Reading a nanobody's interface with a Streptomyces acyl carrier protein

The starting design is a 120-residue nanobody, modelled against an acidic patch of helices and loops on an acyl carrier protein from Streptomyces. All structures and binding effects here are computed, and none is measured.

Target: MNQLTYTDLKALILACRSDLEELFESGDLSDTTFDEIDFDSLSRTELAEKINDSSGKEIPDDIVFEAATPRVLLEKVNAYLTGT

Starting design: EVQLAESGGGLVEPGGSLRLSCAASGRTSGILRMGWGRQAPGKQRELVATIIGRSNINYVDSVKGRFTISRDNAKNTVYLQMNSLKPEDTAVYYCNALSRVSRGTVAESWGQGTQVTVSS

Predicted starting complex, target first:
Amino acid sequence: MNQLTYTDLKALILACRSDLEELFESGDLSDTTFDEIDFDSLSRTELAEKINDSSGKEIPDDIVFEAATPRVLLEKVNAYLTGT
Amino acid sequence: EVQLAESGGGLVEPGGSLRLSCAASGRTSGILRMGWGRQAPGKQRELVATIIGRSNINYVDSVKGRFTISRDNAKNTVYLQMNSLKPEDTAVYYCNALSRVSRGTVAESWGQGTQVTVSS
Repeated sequence: MNQLTYTDLKALILACRSDLEELFESGDLSDTTFDEIDFDSLSRTELAEKINDSSGKEIPDDIVFEAATPRVLLEKVNAYLTGT
Repeated sequence: EVQLAESGGGLVEPGGSLRLSCAASGRTSGILRMGWGRQAPGKQRELVATIIGRSNINYVDSVKGRFTISRDNAKNTVYLQMNSLKPEDTAVYYCNALSRVSRGTVAESWGQGTQVTVSS
């Protein structure tokens, strides 16, 4: 996988926290912060592992832990994957 | 657990307005989403407006542009401003909250409901 889509990222987030499925059904959460959806540090760690497994690369942890929203996370991961 | 208390329902003519209020109490620190659902006669209950955090607001198409959900700074009270009301909006309106019960577990709570009737 060379780039993630938002749908890919949503699936990875829900794999970490399936209890959040109803929140994602409420609307687009791209600009909602991870704190606002109760996405704690353990979930962030699991998400980082899943992104690495899915992309086949080792994404720097600071990208995953410092991104405030799913949109920012997706953009930073894809920039890393494409070398930009 | 979270308790929800609605108010503001009533009888109004088509084209009129009503403002619903919902006060949340109990374990409110775990609330992730608040919103309003409605159940018209013979229909299933449906969420019509939701708010997550400060600004993630969503409406069903049938109420867009007419209904506005808002929340006070404390996040424990939500409002539904209903303008340009139509007979099709007649329903029992319920306040709704989705809240964390424990790590990795959320629960949905509903209030008792308030009747809104739009009729001439």

Numbering runs sequentially along each chain, without an antibody scheme. Leu32, Ile52 and Leu98, from binding loops CDR1, CDR2 and CDR3 respectively, gather around target Leu23. The binder's Arg33, Arg100 and Arg103 form salt bridges with target Glu22, Asp38 and Asp40, while CDR2 adds hydrogen bonds. Each variant is built from and compared with the current lead, initially this design.

Problem: Does binding survive R54H/G104N intact?

Solution: Yes, it is predicted to be about the same, and the current lead stays. In CDR2, His54 keeps the backbone hydrogen bond to target Glu36, which apparently needs no arginine. In CDR3, Asn104 only grazes the target, as glycine does.

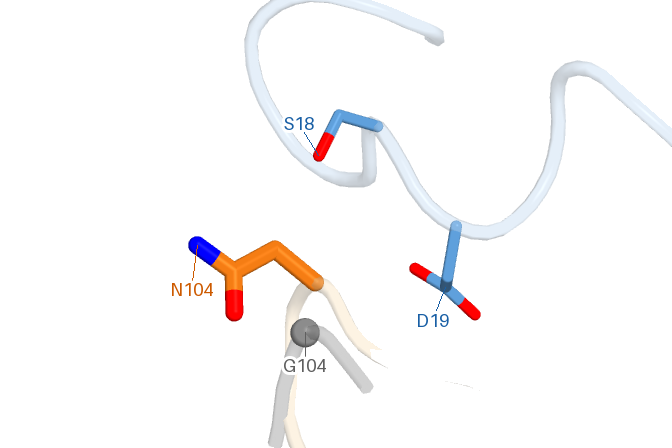
G104N beside target Ser18 and Asp19, with the old binder laid onto the new pose (old side chain gray, new orange, target residues blue). Throughout, dashed lines are the polar contacts of just the one model drawn; the text follows the consensus of the predictions, so the two can differ.

Problem: A quick check on I52F/L98W/E108K: gain, loss, or wash?

Solution: A large predicted loss, with no reliable bound structure. Ile52 and Leu98 both rest against target Leu23, where aromatic rings may be too bulky. Lysine might suit target Glu22 better than the binder's neighbouring Glu108 does, but the effects cannot be separated.

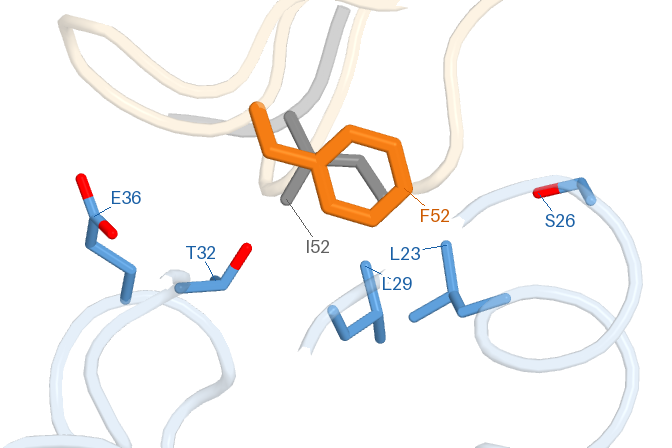
I52F with target Leu23, Ser26 and Leu29.

Problem: Would R33Y/V106H bind any differently from the current lead?

Solution: Yes, far more weakly by prediction, and its placement becomes uncertain. Tyrosine cannot replace Arg33's salt bridge to target Glu22, and histidine may fit poorly where Val106 leans on target Asp19. Either edit could be responsible.

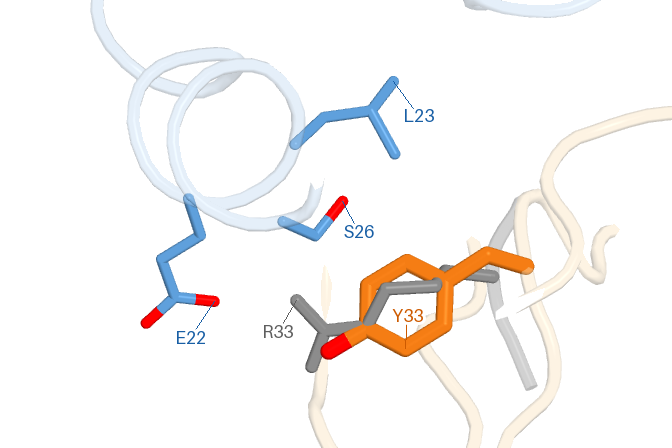
R33Y with target Glu22, Leu23 and Ser26.

Problem: If N56D/E108N went into the binder, would the complex be more or less stable?

Solution: Less stable, as computed. Asn56 in CDR2 hydrogen-bonds to target Thr32 and the backbone of target Asp28. Aspartate, negatively charged and lacking the amide's donor group, loses these bonds, and Arg54's bond to target Glu36 also goes. Those losses seem to outweigh Asn108's new hydrogen bond to target Glu22.

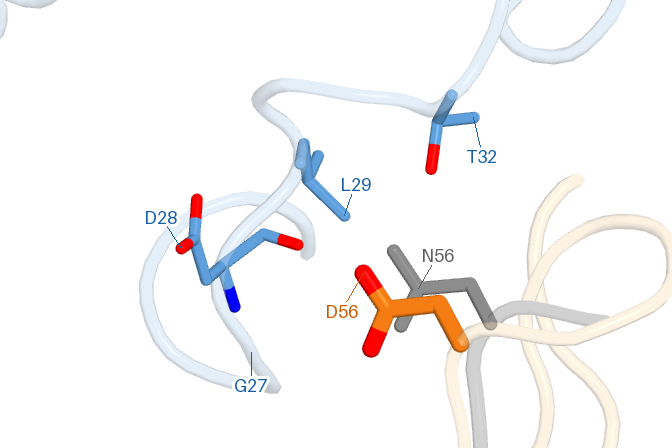
N56D with target Gly27, Asp28, Leu29 and Thr32.

Problem: What is the expected outcome of N56Y relative to the current lead?

Solution: Binding is likely to be greatly impaired, and no convincing complex emerges. Tyrosine can form hydrogen bonds, but its ring probably cannot fit where the short asparagine meets target Asp28 and Thr32.

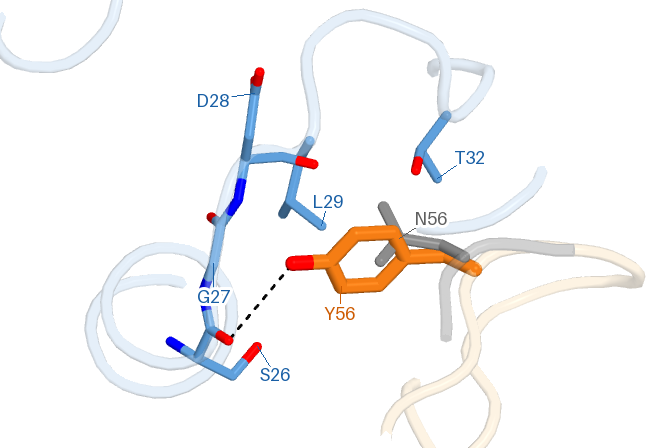
N56Y with target Ser26, Asp28 and Thr32.

Problem: Is I52M favourable or unfavourable for binding?

Solution: Strongly unfavourable in the prediction, which cannot place the binder reliably. Methionine is hydrophobic too, so the contact with target Leu23 seems to depend on isoleucine's compact, branched shape.

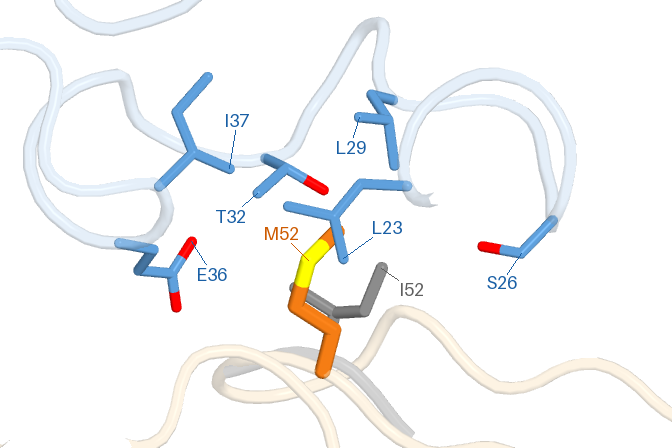
I52M with target Leu23, Leu29 and Ile37.

Problem: Does binding survive N56L intact?

Solution: No, predicted binding weakens sharply, leaving the pose in doubt. Leucine is close to asparagine in size but cannot hydrogen-bond to target Asp28 or Thr32 through its side chain, which suggests that polarity matters here.

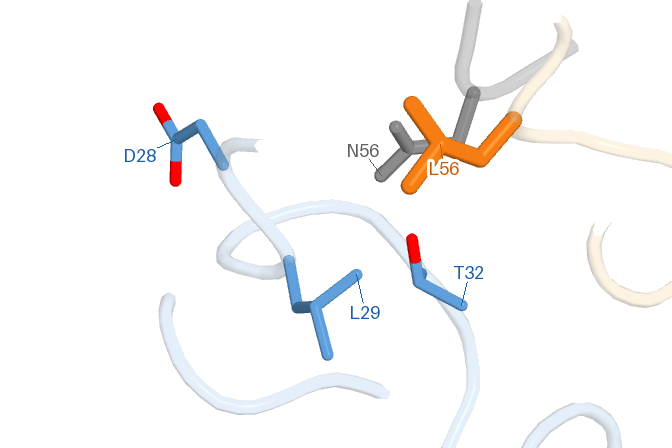
N56L with target Asp28, Leu29 and Thr32.

Problem: Is G53K a gain, a loss, or a wash?

Solution: A large computed loss, without a dependable structure. Gly53 in CDR2 just brushes target Glu36. Lysine looks like a natural partner for that acid, but the loop may need glycine's small size or backbone freedom.

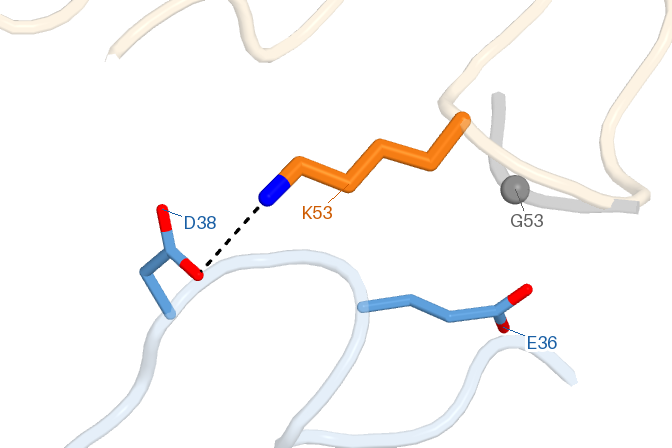
G53K with target Glu36 and Asp38.

Problem: Would N56F change how well the binder holds the target?

Solution: Yes, the expected hold is far weaker, with no trustworthy arrangement of the chains. Phenylalanine removes the amide that bonds to target Asp28 and Thr32, and probably crowds their loop too.

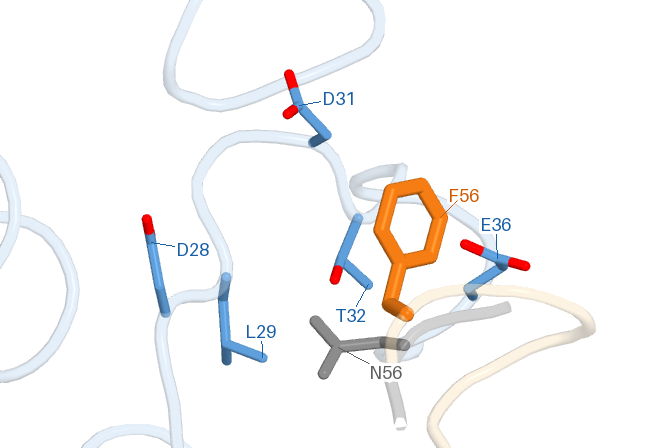
N56F with target Asp28, Leu29 and Thr32.

Problem: With T50N/R103H, would the complex be more or less stable?

Solution: More stable by prediction, so this becomes the current lead. In CDR3, Arg103's salt bridge to target Asp40 and contact with target Leu42 give way to a histidine hydrogen bond to that aspartate. Asn50, like threonine, only skims target Ser26, but nearby Ile52 now nestles against target Ser26 and Leu29. Closer seating may explain the gain, though neither edit can be credited alone.

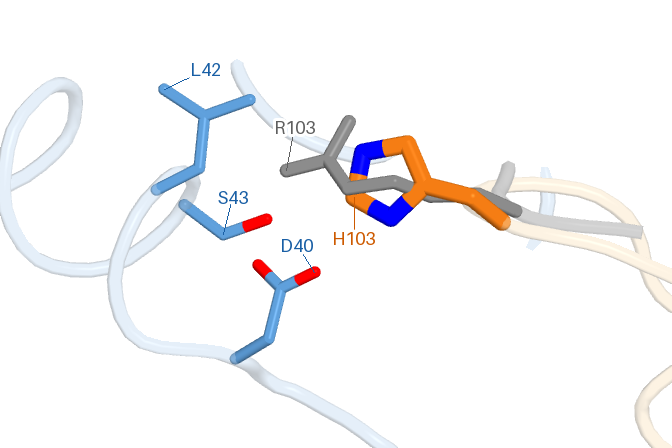
R103H with target Asp40, Leu42 and Ser43.

Problem: What should we expect from N56I?

Solution: Binding is likely to be severely impaired, and the pose is unresolved. Isoleucine offers the loop at target Asp28 and Thr32 only hydrocarbon, again suggesting a need for asparagine's hydrogen bonds.

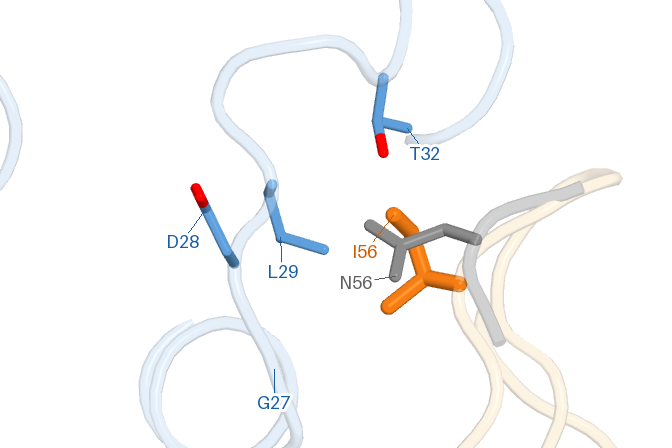
N56I with target Gly27, Asp28, Leu29 and Thr32.

Problem: Is E108N alone favourable or unfavourable?

Solution: Favourable, as modelled, and it is carried forward. Glu108 in CDR3 holds a negative charge close to target Glu22, whereas neutral asparagine replaces that likely repulsion with a hydrogen bond. This points to N56D as the liability in the earlier pair.

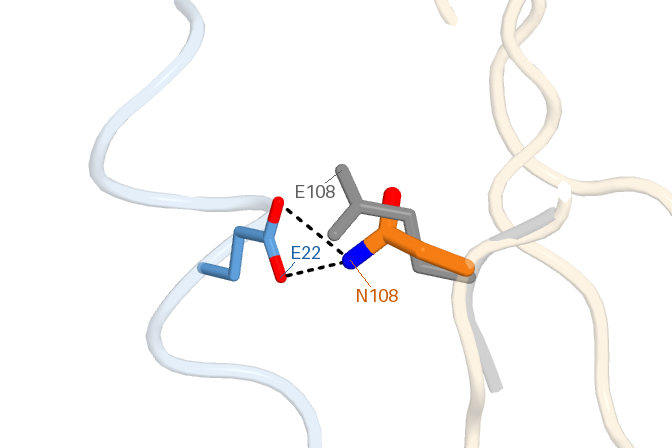
E108N with target Glu22.

Problem: Does binding come through L32H/I52V intact?

Solution: No, it is predicted to weaken greatly, and no credible docking remains. In the current lead, Leu32 touches target Leu23, Ile37 and Asp38, while Ile52 touches target Leu23 and Leu29. A polar ring and a shorter side chain probably cover this largely hydrophobic patch poorly.

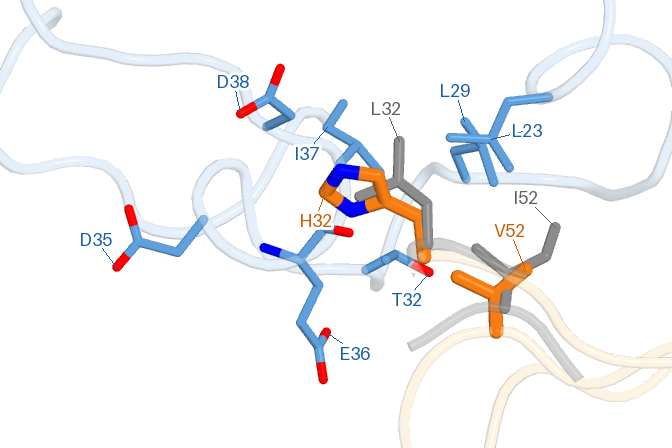
L32H/I52V laid onto the earlier design's pose, with target Leu23, Leu29 and Ile37.

Problem: Now R33T: gain, loss, or wash?

Solution: A large predicted loss. Arg33 reaches from CDR1 to form a salt bridge with target Glu22, a hydrogen bond with target Ser26 and a close contact with target Leu23. Short, uncharged threonine hardly reaches the surface, so both length and charge probably count.

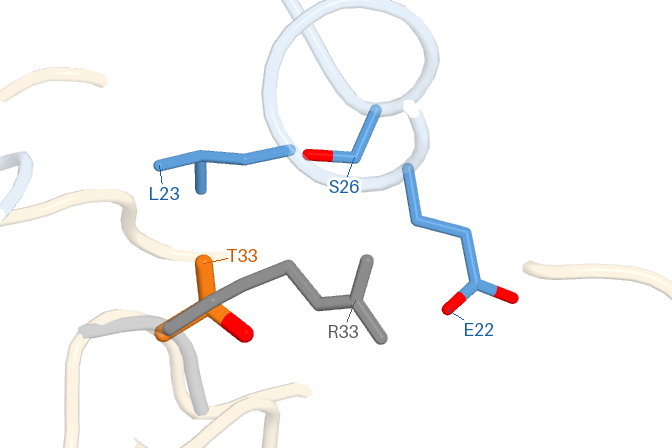
R33T with target Glu22, Leu23 and Ser26.

Problem: Would R54H/S102G/G104N bind any differently from the current lead?

Solution: Yes, more strongly by prediction, and all three edits are kept. His54 retains the backbone bond to target Glu36 and also lies against it. Asn104 now hydrogen-bonds to the backbone of target Ser18, although His103 loses its bond to target Asp40. Binder position 102 makes no lasting contact before or after. Since R54H/G104N is neutral in the starting design, glycine may help CDR3 settle, but the edits adopted in between could also matter.

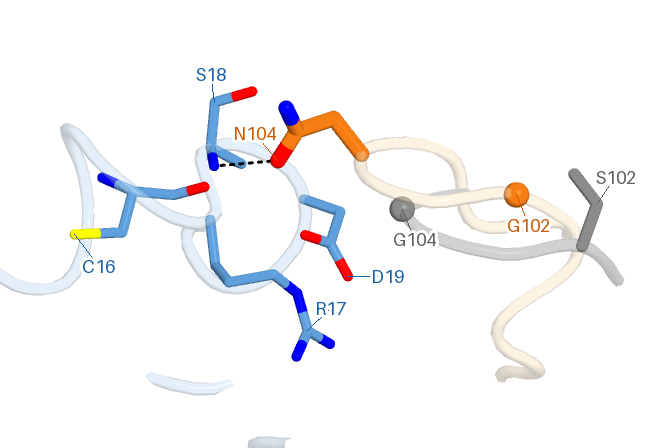
G104N and S102G with target Arg17, Ser18 and Asp19.

Problem: If I52V/L98T/V106I went in, would the complex be more or less stable?

Solution: Far less stable, as computed. Val52 still reaches target Leu23 but not target Ser26 or Leu29, and Thr98 gives up leucine's contacts with target Glu22 and Leu23. Ile106 meets target Asp19 as valine does, so the shortened side chains are the likelier cause.

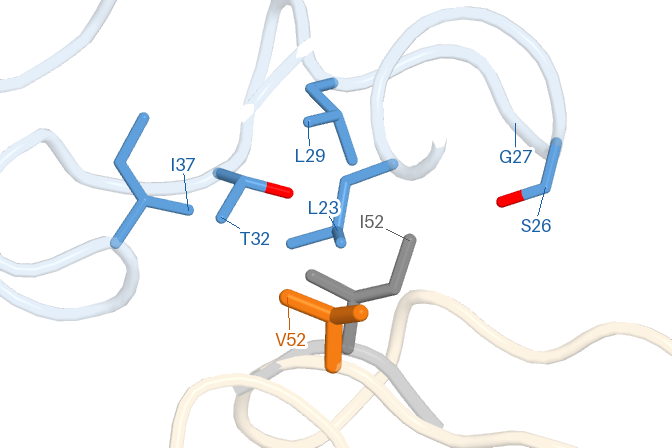
I52V with target Leu23, Ser26 and Leu29.

Problem: What is the expected outcome of N50T/N108E?

Solution: Binding is likely impaired, so both asparagines stay. Glu108 again sets a like charge beside target Glu22 in place of a hydrogen bond. Either residue at binder position 50 only grazes target Ser26, yet Ile52 loses its contacts with target Ser26 and Leu29, hinting that Asn50 helps indirectly.

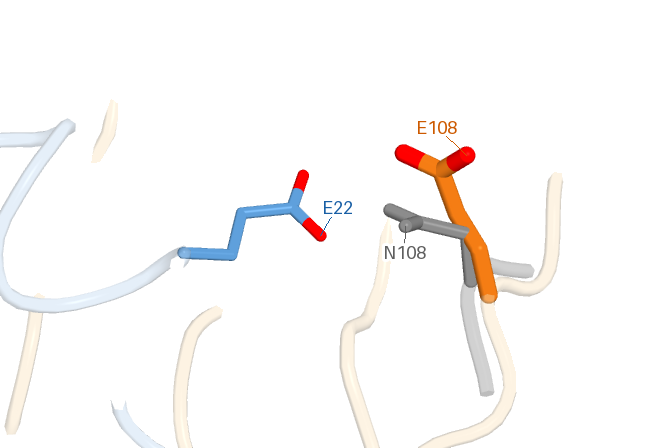
N108E with target Glu22.

Problem: Is L32N/I52T/N104R favourable or unfavourable?

Solution: Strongly unfavourable by prediction, with no well-defined complex. Polar side chains replace those covering target Leu23, Leu29 and Ile37, and arginine replaces the asparagine bonded to target Ser18. Lost hydrophobic contact is a plausible cause, though no edit is isolated.

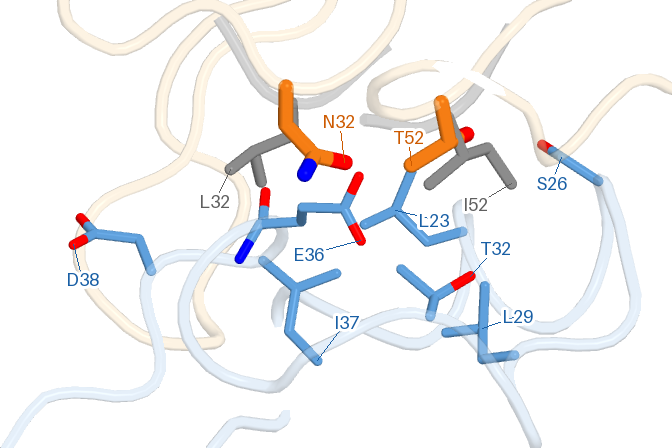
I52T and L32N laid onto the earlier design's pose, with target Leu23, Leu29 and Ile37.

The best design overall carries T50N/R54H/S102G/R103H/G104N/E108N. Its interface is modelled with confidence, and it is predicted to bind far better than the starting design.

Final design: EVQLAESGGGLVEPGGSLRLSCAASGRTSGILRMGWGRQAPGKQRELVANIIGHSNINYVDSVKGRFTISRDNAKNTVYLQMNSLKPEDTAVYYCNALSRVGHNTVANSWGQGTQVTVSS

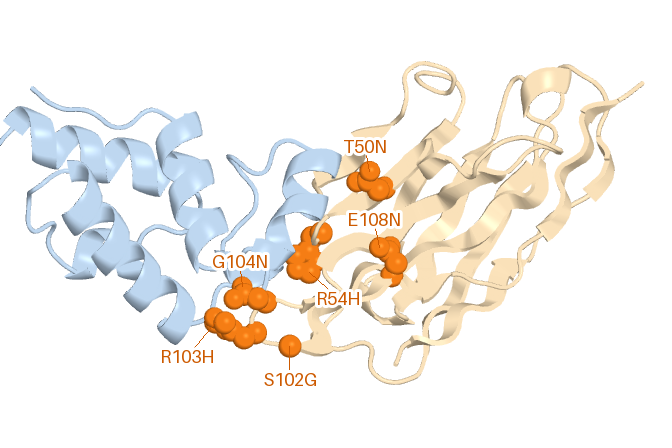
The whole final complex, with the target pale blue, the binder pale orange and side chains that differ from the start as orange spheres.

What does this target want from a binder? The predictions favour closely fitted aliphatic side chains, Leu32, Ile52 and Leu98, around target Leu23. Beside them, they favour a long, positive Arg33 and a neutral, polar Asn108 facing target Glu22, with Asn56's small amide bonding to target Asp28 and Thr32. In the best design, Arg100 also pairs with target Asp38 and Asp40, while His54, His103 and Asn104 add backbone-mediated bonds, though their individual worth is untested.

The predictions discourage reshaping the hydrophobic cluster or making it polar, replacing Arg33 or Asn56, putting lysine at Gly53, and placing an acid next to target Glu22. Even on this acidic target, added positive charge appears to be no substitute for fit.